# Reshaping an antibody Fv against a Burkholderiaceae protein domain

The target, a gamma-butyrobetaine hydroxylase-like N-terminal domain-containing protein from Burkholderiaceae: MNVPERIDLDSRAHTLTLHWPGARLQCISHAALRGACPCAGCRRIRLAAGLVQAPEDVAVVDIHSMAYGVQLIFSDGHAQGIYPWPFLEALGTVAA

The starting Fv: VH: QVQLQQSGADLVRPGASVKLSCTASGFDRFYNLIHWVKQRPEQGLEWIGRIDMNTGDTKYAPKFQDKATLTADTSSNTAYLQLSSLTSEDTAVYYCGRGRLISSWGQGTTLTVSS VL: DIVMTQSQKLMSTSVGDRVSITCKASQIVSNYLAWYQQKPGQSPKPLIYLASNRQTGVPDRFTGSGSGTDFTLTINNVQSDDLADYFCLQHYESPNTFGAGTKLELK

This is the structural model for those sequences.
Amino acid sequence: MNVPERIDLDSRAHTLTLHWPGARLQCISHAALRGACPCAGCRRIRLAAGLVQAPEDVAVVDIHSMAYGVQLIFSDGHAQGIYPWPFLEALGTVAA
Amino acid sequence: QVQLQQSGADLVRPGASVKLSCTASGFDRFYNLIHWVKQRPEQGLEWIGRIDMNTGDTKYAPKFQDKATLTADTSSNTAYLQLSSLTSEDTAVYYCGRGRLISSWGQGTTLTVSS
Amino acid sequence: DIVMTQSQKLMSTSVGDRVSITCKASQIVSNYLAWYQQKPGQSPKPLIYLASNRQTGVPDRFTGSGSGTDFTLTINNVQSDDLADYFCLQHYESPNTFGAGTKLELK
């Protein structure tokens, strides 16, 4: 399991940049992260409706890291998602 | 979860400088923002500024622009608040806080400036 | 600088009552508003983030409401343990600014 060496939260660009081992950069928009939220509630919405609608100007306002991933706290108040490192890595680079 | 450990109480003379520390433990080293907050008994809480631990970028409240200097040592996950030209007005408890939401707080460091 | 006004400095109440503590911003801060509880000799304890979301471990008798400029912290069924100072904080823009606080005491 790869673990990032650094995470940059850019509130103006609404991006999260992960610095993976081997100097590999991954940039994911906050909207893409919100739409991809792996929590039980969002999974249920995807099963029922096919997608989770991210608010257009949603931002990640805080992160809480742990050994296996991060919790992301969004400006719409959504904080239920814990994003494992393999899940984040598999997202690739996703622009808004 | 995350704990913020602050340096111990300090007693200093007017005109001196002091450097207070705040160390984060656990996996919070990915987390970038450390804030500093001053509390005097009669004036409530005052935001001093914050530092981005990754970039070293700082923001200061205008009142503290010439009083406070924020620095960081990423290898030790430690943020520092340096206060210069101390006066009795600097006697306070100083807290560090973590994240934009300031969801975790250190225990506070009491600074006493006395002649 | 955004001024955060808590118009009530002191509120007296009884156990079981409902109390509303207000916070008004001098400019729009969207929902970037937090509430903290502080007891004497202790660090501030986070209660509410992003105007209306309870921090983990905070009883559901604490509720936050409002957006833009007008915010309210409501304490239902006040307990003796709720005797404390309550502060709002805006984190919409720098410098971040606190309200002056509201002290809650029991009659």

The site spanned the target's N-terminal stretch around Arg6 and Ile7, the strand from Val61 to Met66, the region from Ile73 to Gly77, and helical Trp85. Binder residues are marked HC (heavy chain) or LC (light chain), and unmarked residues are the target's. Numbering is sequential along each chain.

Every structure and outcome here was computed, not measured in an assay. Each step was compared with the baseline, the best design up to then.

## 1. HC Phe30→Tyr and LC His91→Ile

HC Phe30, in CDR-H1, lay against Pro4, Arg6, Ile7, Ser65 and Trp85, while LC His91 had no stable target contact. Computed binding went up, and the pair entered the baseline. The tyrosine kept that packing and hydrogen-bonded to the Pro4 backbone. Its hydroxyl may explain the gain, though LC Ile91, still off the target, could have helped indirectly.

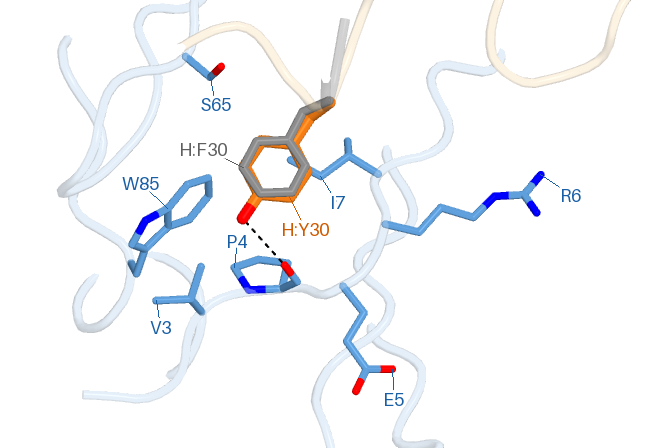
HC Phe30→Tyr near Pro4, Ile7 and Trp85, with the old side chain gray, the new one orange and target residues blue. The close-ups each come from a single predicted structure, whose polar contacts are dashed; some don't hold up in repeat predictions, and the text doesn't count them.

## 2. HC Arg100→Tyr

This CDR-H3 arginine touched Val61 and bonded through its backbone to Asp62. Predicted affinity decreased. Tyrosine preserved both interactions, but HC Tyr31 and HC Leu101 lost contacts with Asp62. A positive charge may suit the surroundings of that acidic residue.

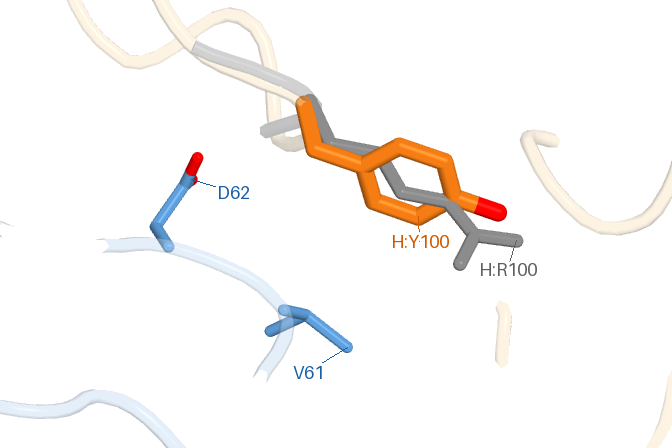
HC Arg100→Tyr beside Val61 and Asp62.

## 3. HC Leu101→Pro and LC Asn31→Asp

HC Leu101 rested on Val61 and Asp62, with a backbone hydrogen bond to the latter. LC Asn31 bonded to the Ser75 backbone. The pair was predicted to be severely damaging, and no reliable binding arrangement emerged. Proline lacks a backbone NH and aspartate lacks asparagine's donor group, so either could have broken a bond.

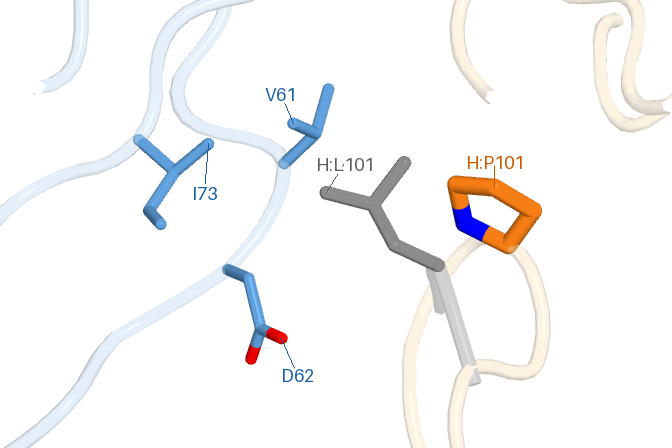
HC Leu101→Pro with Val61, Asp62 and Ile73.

## 4. HC Arg98→Phe and HC Leu101→Tyr

HC Arg98 hydrogen-bonded to His64 and the Ile63 backbone, and HC Leu101 covered Val61 and Asp62. Computed binding fell sharply. The phenylalanine only grazed the strand, while the tyrosine reached Ile73 but gave up Val61 and the Asp62 backbone bond. The lost polar contacts probably mattered.

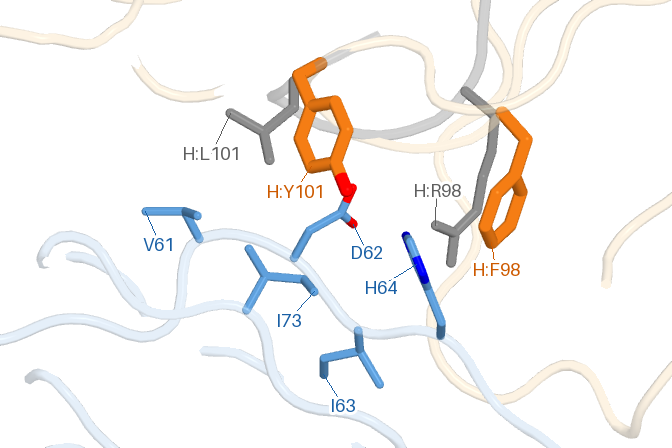
HC Arg98→Phe and HC Leu101→Tyr along Val61 to His64, with Ile73.

## 5. HC Asn32→Leu

This CDR-H1 asparagine made no lasting target contact. The variant was predicted to bind more tightly and became the baseline. Leucine also stayed off the target, but HC Arg98 gained a salt bridge to Asp62 and HC Leu101 reached Ile73, while some other contacts lapsed. The effect was presumably indirect, perhaps through better loop support.

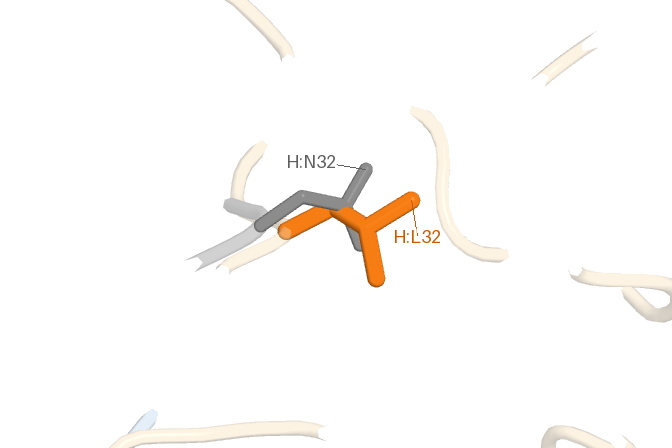
HC Asn32→Leu, with no target residue close enough to draw.

## 6. HC Leu101→Arg and LC Leu50→Phe

HC Leu101 now contacted Val61, Asp62 and Ile73, and LC Leu50, in CDR-L2, touched Ser75. Predicted affinity dropped steeply. The phenylalanine added Val61, but the arginine retained only Ile73, and the HC Arg98 salt bridge disappeared. A long, charged side chain may fit poorly between Val61 and Ile73.

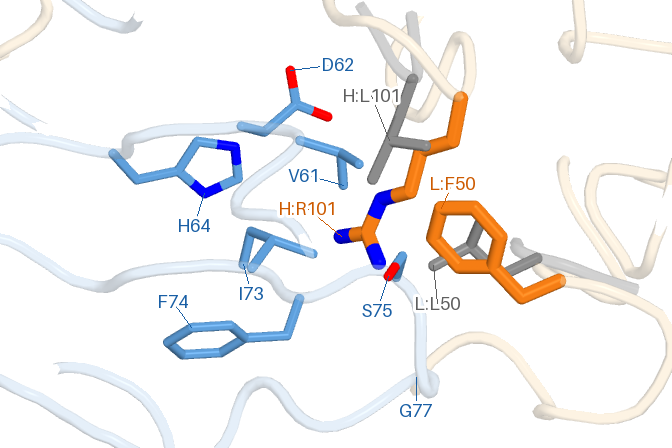
HC Leu101→Arg and LC Leu50→Phe near Val61, Asp62, Ile73 and Ser75.

## 7. LC Tyr49→Phe and LC Asn53→Phe

Both residues touched Gly77, and the framework residue LC Tyr49 also bonded to its backbone and leaned on Ile73. The substitutions were predicted to be tolerated, with little change, so the baseline stood. LC Phe49 loosened its hold while LC Phe53 spread across Asp76 and Gly77, possibly offsetting the loss.

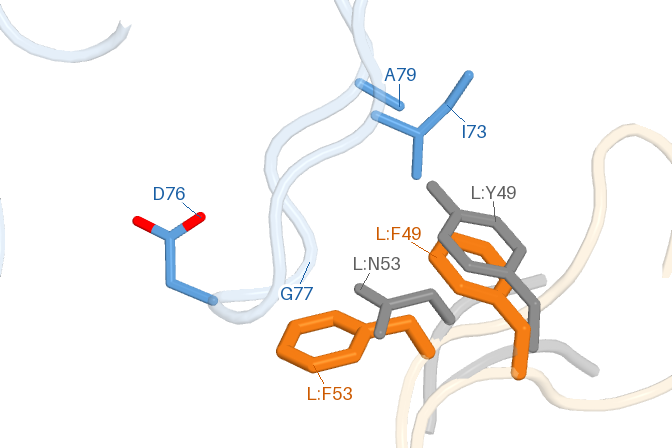
LC Tyr49→Phe and LC Asn53→Phe beside Ile73, Asp76 and Gly77.

## 8. HC Tyr30→Trp and HC Gly99→Ala

HC Tyr30 covered Pro4 through Ile7 and Trp85, bonding to the Pro4 backbone, while HC Gly99 skimmed Asp62. Computed binding went down. Tryptophan kept the bond and reached Val3 but left Glu5 and Arg6, and alanine added little. The HC Arg98 salt bridge was lost, perhaps because extra bulk displaced the loops.

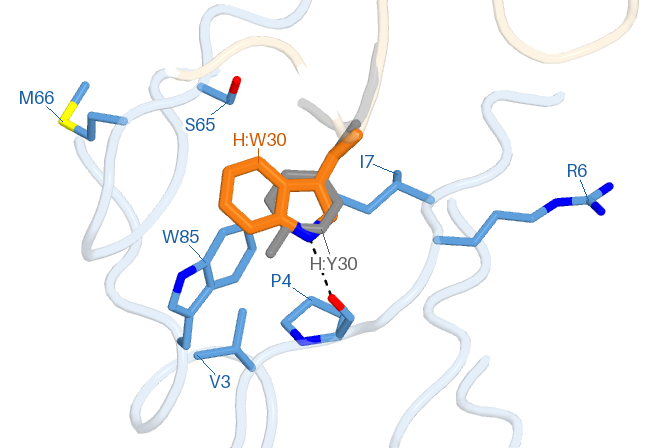
HC Tyr30→Trp near Val3, Pro4, Ile7 and Trp85.

## 9. HC Tyr30→Val and HC Ile102→Met

HC Tyr30 still lay across the N-terminal stretch and Trp85, and HC Ile102 had no persistent target contact. This pair was predicted to be advantageous and was carried forward.

Valine nestled against Arg6, Ile7 and Trp85 and formed a backbone-to-backbone hydrogen bond with Ile7. HC Asp28 and HC Tyr31 gained backbone bonds to Ser65, and HC Thr55 met Arg6, although HC Arg98 lost its salt bridge. The smaller side chain may have let CDR-H1 settle closer. HC Met102 stayed off the target, and its share is unknown.

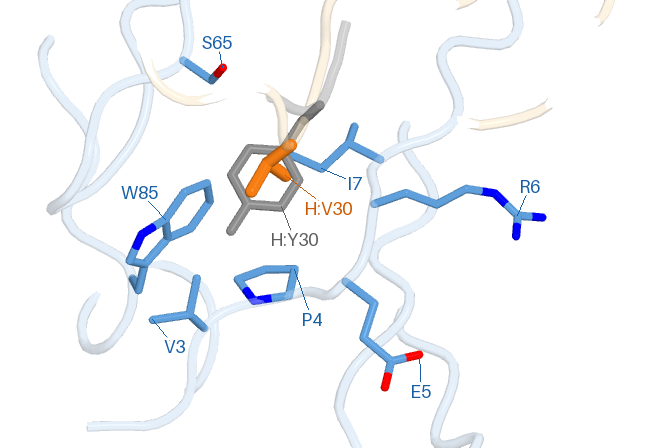
HC Tyr30→Val with Arg6, Ile7, Ser65 and Trp85.

## 10. HC Ser103→Tyr

This CDR-H3 serine hydrogen-bonded to His64. With the substitution, the Fv was predicted to bind more weakly. Tyrosine packed against His64 without the bond, and HC Arg98 lost its packing there, suggesting room for only a small polar group.

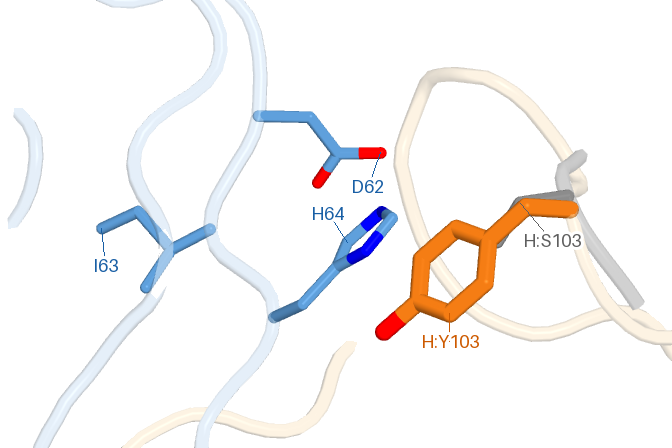
HC Ser103→Tyr beside Asp62, Ile63 and His64.

## 11. HC Thr55→Gln and HC Arg100→Val

HC Thr55, in CDR-H2, touched Arg6, while HC Arg100 held Val61 and Asp62. Computed binding went down markedly. Valine kept both partners, but glutamine exchanged Arg6 for a hydrogen bond to Asp8. HC Val30 also lost Arg6, and HC Tyr31 its Ser65 bond, so a disturbed CDR-H1 may have contributed.

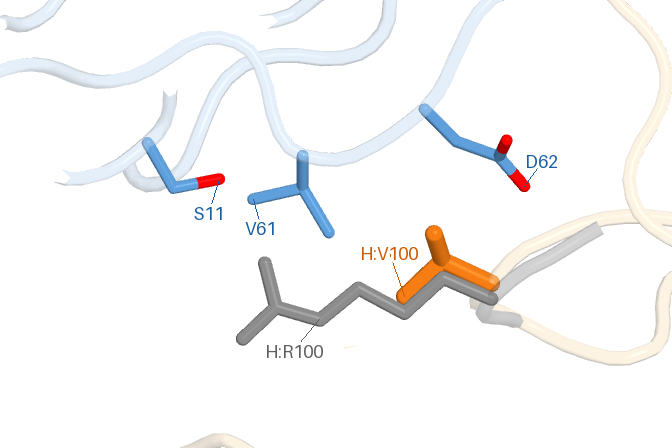
HC Arg100→Val near Ser11, Val61 and Asp62.

## 12. HC Val30→Gln and HC Arg100→Val

HC Val30 sat against Arg6, Ile7 and Trp85, and HC Arg100 against Val61 and Asp62. Predicted affinity declined. Glutamine added hydrogen bonds to the Pro4 backbone and Ser65 but left Arg6, and HC Val100 missed Val61. The new bonds may not have repaid the lost packing and charge.

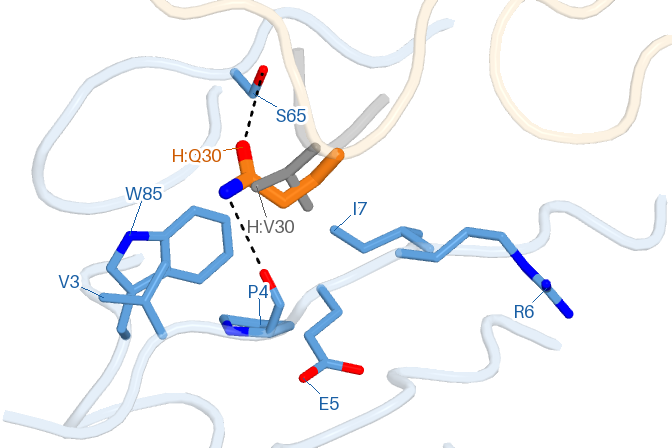
HC Val30→Gln among Pro4, Ile7, Ser65 and Trp85.

## 13. HC Tyr31→Arg

HC Tyr31 lay on Ile7, Leu9 and Ile63, with its backbone bonded to Ser65. The substitution was predicted to be highly damaging. The binder shifted, the arginine ended up beside Arg6, and HC Val30 lost its Ile7 backbone bond. Abandoning the hydrophobic patch and pairing like charges were both likely costs.

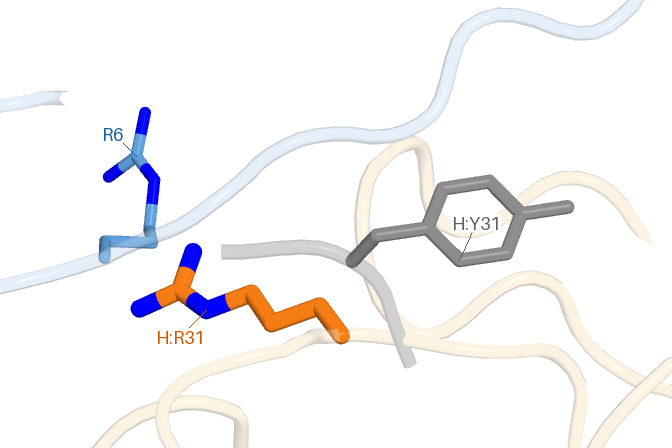
HC Tyr31→Arg near Arg6, with the two designs superimposed.

## 14. HC Phe27→Val and HC Gly99→Phe

These residues only brushed the target, HC Phe27 at Ser65 and HC Gly99 at Asp62. Computed binding plunged, and the complex could not be placed with confidence. Such faint contacts do not explain this, but either substitution might have distorted its loop.

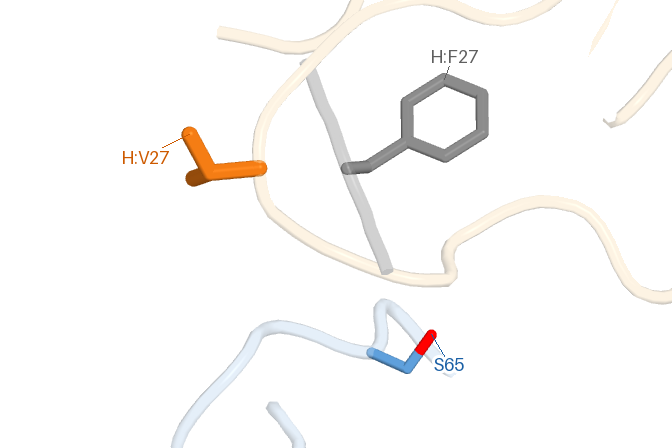
HC Phe27→Val near Ser65, with the variant laid onto the baseline's pose.

## 15. HC Phe27→Thr and HC Thr55→Asn

HC Phe27 lightly touched Ser65, and HC Thr55 rested on Arg6. The variant was predicted to bind far more weakly. Threonine still grazed Ser65, asparagine left the target, and the binder moved, with HC Arg29 taking over the Ile7 backbone bond from HC Val30. The phenylalanine may have been bracing CDR-H1.

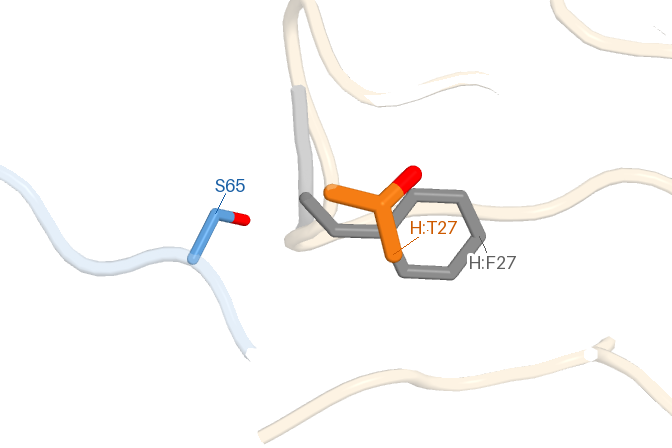
HC Phe27→Thr beside Ser65, with the two designs overlaid.

## 16. HC Leu101→Ile and LC Tyr49→Ser

Both original residues contacted Ile73, and the leucine also covered Val61 and Asp62. Computed binding decreased. Isoleucine held only Asp62, backbone bond included, and serine made no stable contact. Uncovering Ile73 probably cost hydrophobic burial.

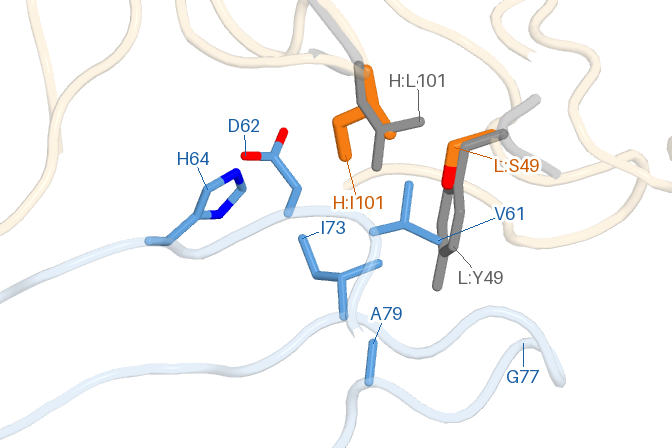
HC Leu101→Ile and LC Tyr49→Ser near Val61, Asp62 and Ile73.

## 17. HC Thr55→Gln and HC Gly99→Lys

HC Thr55 touched Arg6, and HC Gly99 hardly met Asp62. Predicted affinity fell a long way. Glutamine kept Arg6 and bonded to Asp8, while lysine packed against Ile63 and bonded to its backbone. However, HC Asp28 and HC Tyr31 lost their backbone bonds to Ser65, so the longer side chains may have crowded CDR-H1.

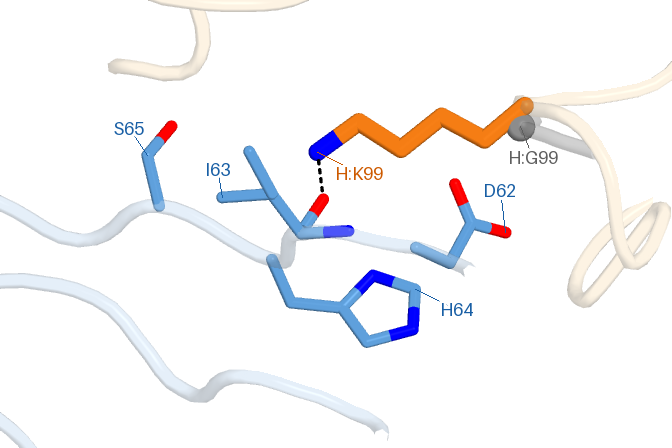
HC Gly99→Lys along Asp62 to Ser65.

## 18. HC Tyr31→Met and LC Leu50→Tyr

HC Tyr31 occupied the Ile7, Leu9 and Ile63 patch, and LC Leu50 touched Val61 and Ser75. The pair was predicted to be very damaging. LC Tyr50 kept its partners, but the binder shifted and methionine moved to Arg6, taking over the Ile7 backbone bond. As in step 13, vacating the patch was a plausible cause.

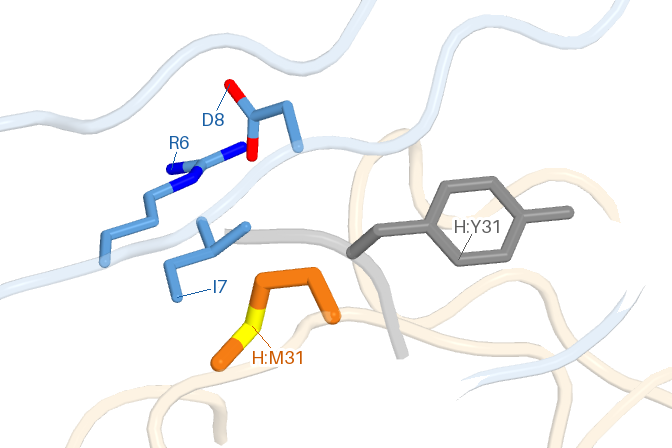
HC Tyr31→Met near Arg6, Ile7 and Asp8, with the two designs superimposed.

## The resulting design

The best design came from step 9 and carried HC Phe30→Val, HC Asn32→Leu, HC Ile102→Met and LC His91→Ile. It was predicted to bind far more tightly than the start, with a confidently modelled interface.

Its sequence: VH: QVQLQQSGADLVRPGASVKLSCTASGFDRVYLLIHWVKQRPEQGLEWIGRIDMNTGDTKYAPKFQDKATLTADTSSNTAYLQLSSLTSEDTAVYYCGRGRLMSSWGQGTTLTVSS VL: DIVMTQSQKLMSTSVGDRVSITCKASQIVSNYLAWYQQKPGQSPKPLIYLASNRQTGVPDRFTGSGSGTDFTLTINNVQSDDLADYFCLQIYESPNTFGAGTKLELK

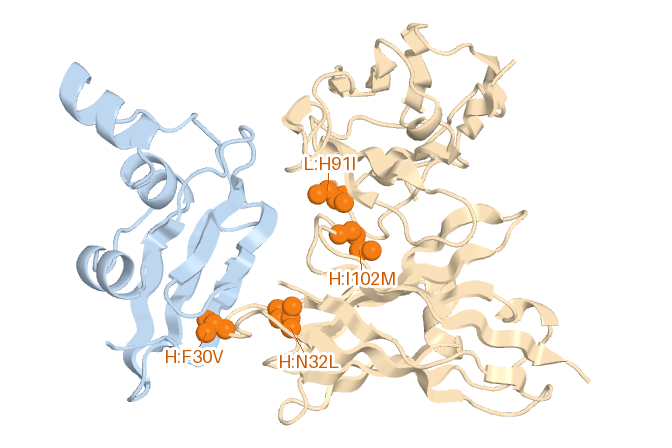
The final complex, with the target pale blue, the binder pale orange and side chains that differ from the start as orange spheres.

## What this target wants

The predictions favor a CDR-H1 whose backbone bonds to Ile7 and Ser65. That arrangement came with a compact hydrophobic valine at HC 30, against Trp85, and tyrosine at HC 31, over Ile7, Leu9 and Ile63. Nearby, threonine at HC 55 packed on Arg6.

In CDR-H3, they favor backbone bonds to Asp62 from arginine at HC 100 and leucine at HC 101, whose side chain spans Val61 and Ile73. His64 is best met by arginine at HC 98 and a small polar serine at HC 103. The light chain adds a ring at LC 49 against Ile73 and leucine at LC 50 against Val61 and Ser75. Positions off the interface also deserve attention, as leucine at HC 32 showed.

The predictions argue against arginine at HC 31, near Arg6, and bulk at HC 103. Replacing HC Phe27, HC Thr55, HC Gly99 or HC Leu101 also looks risky, though these were only changed in pairs. New side-chain hydrogen bonds did not rescue designs that loosened the existing packing and backbone bonds.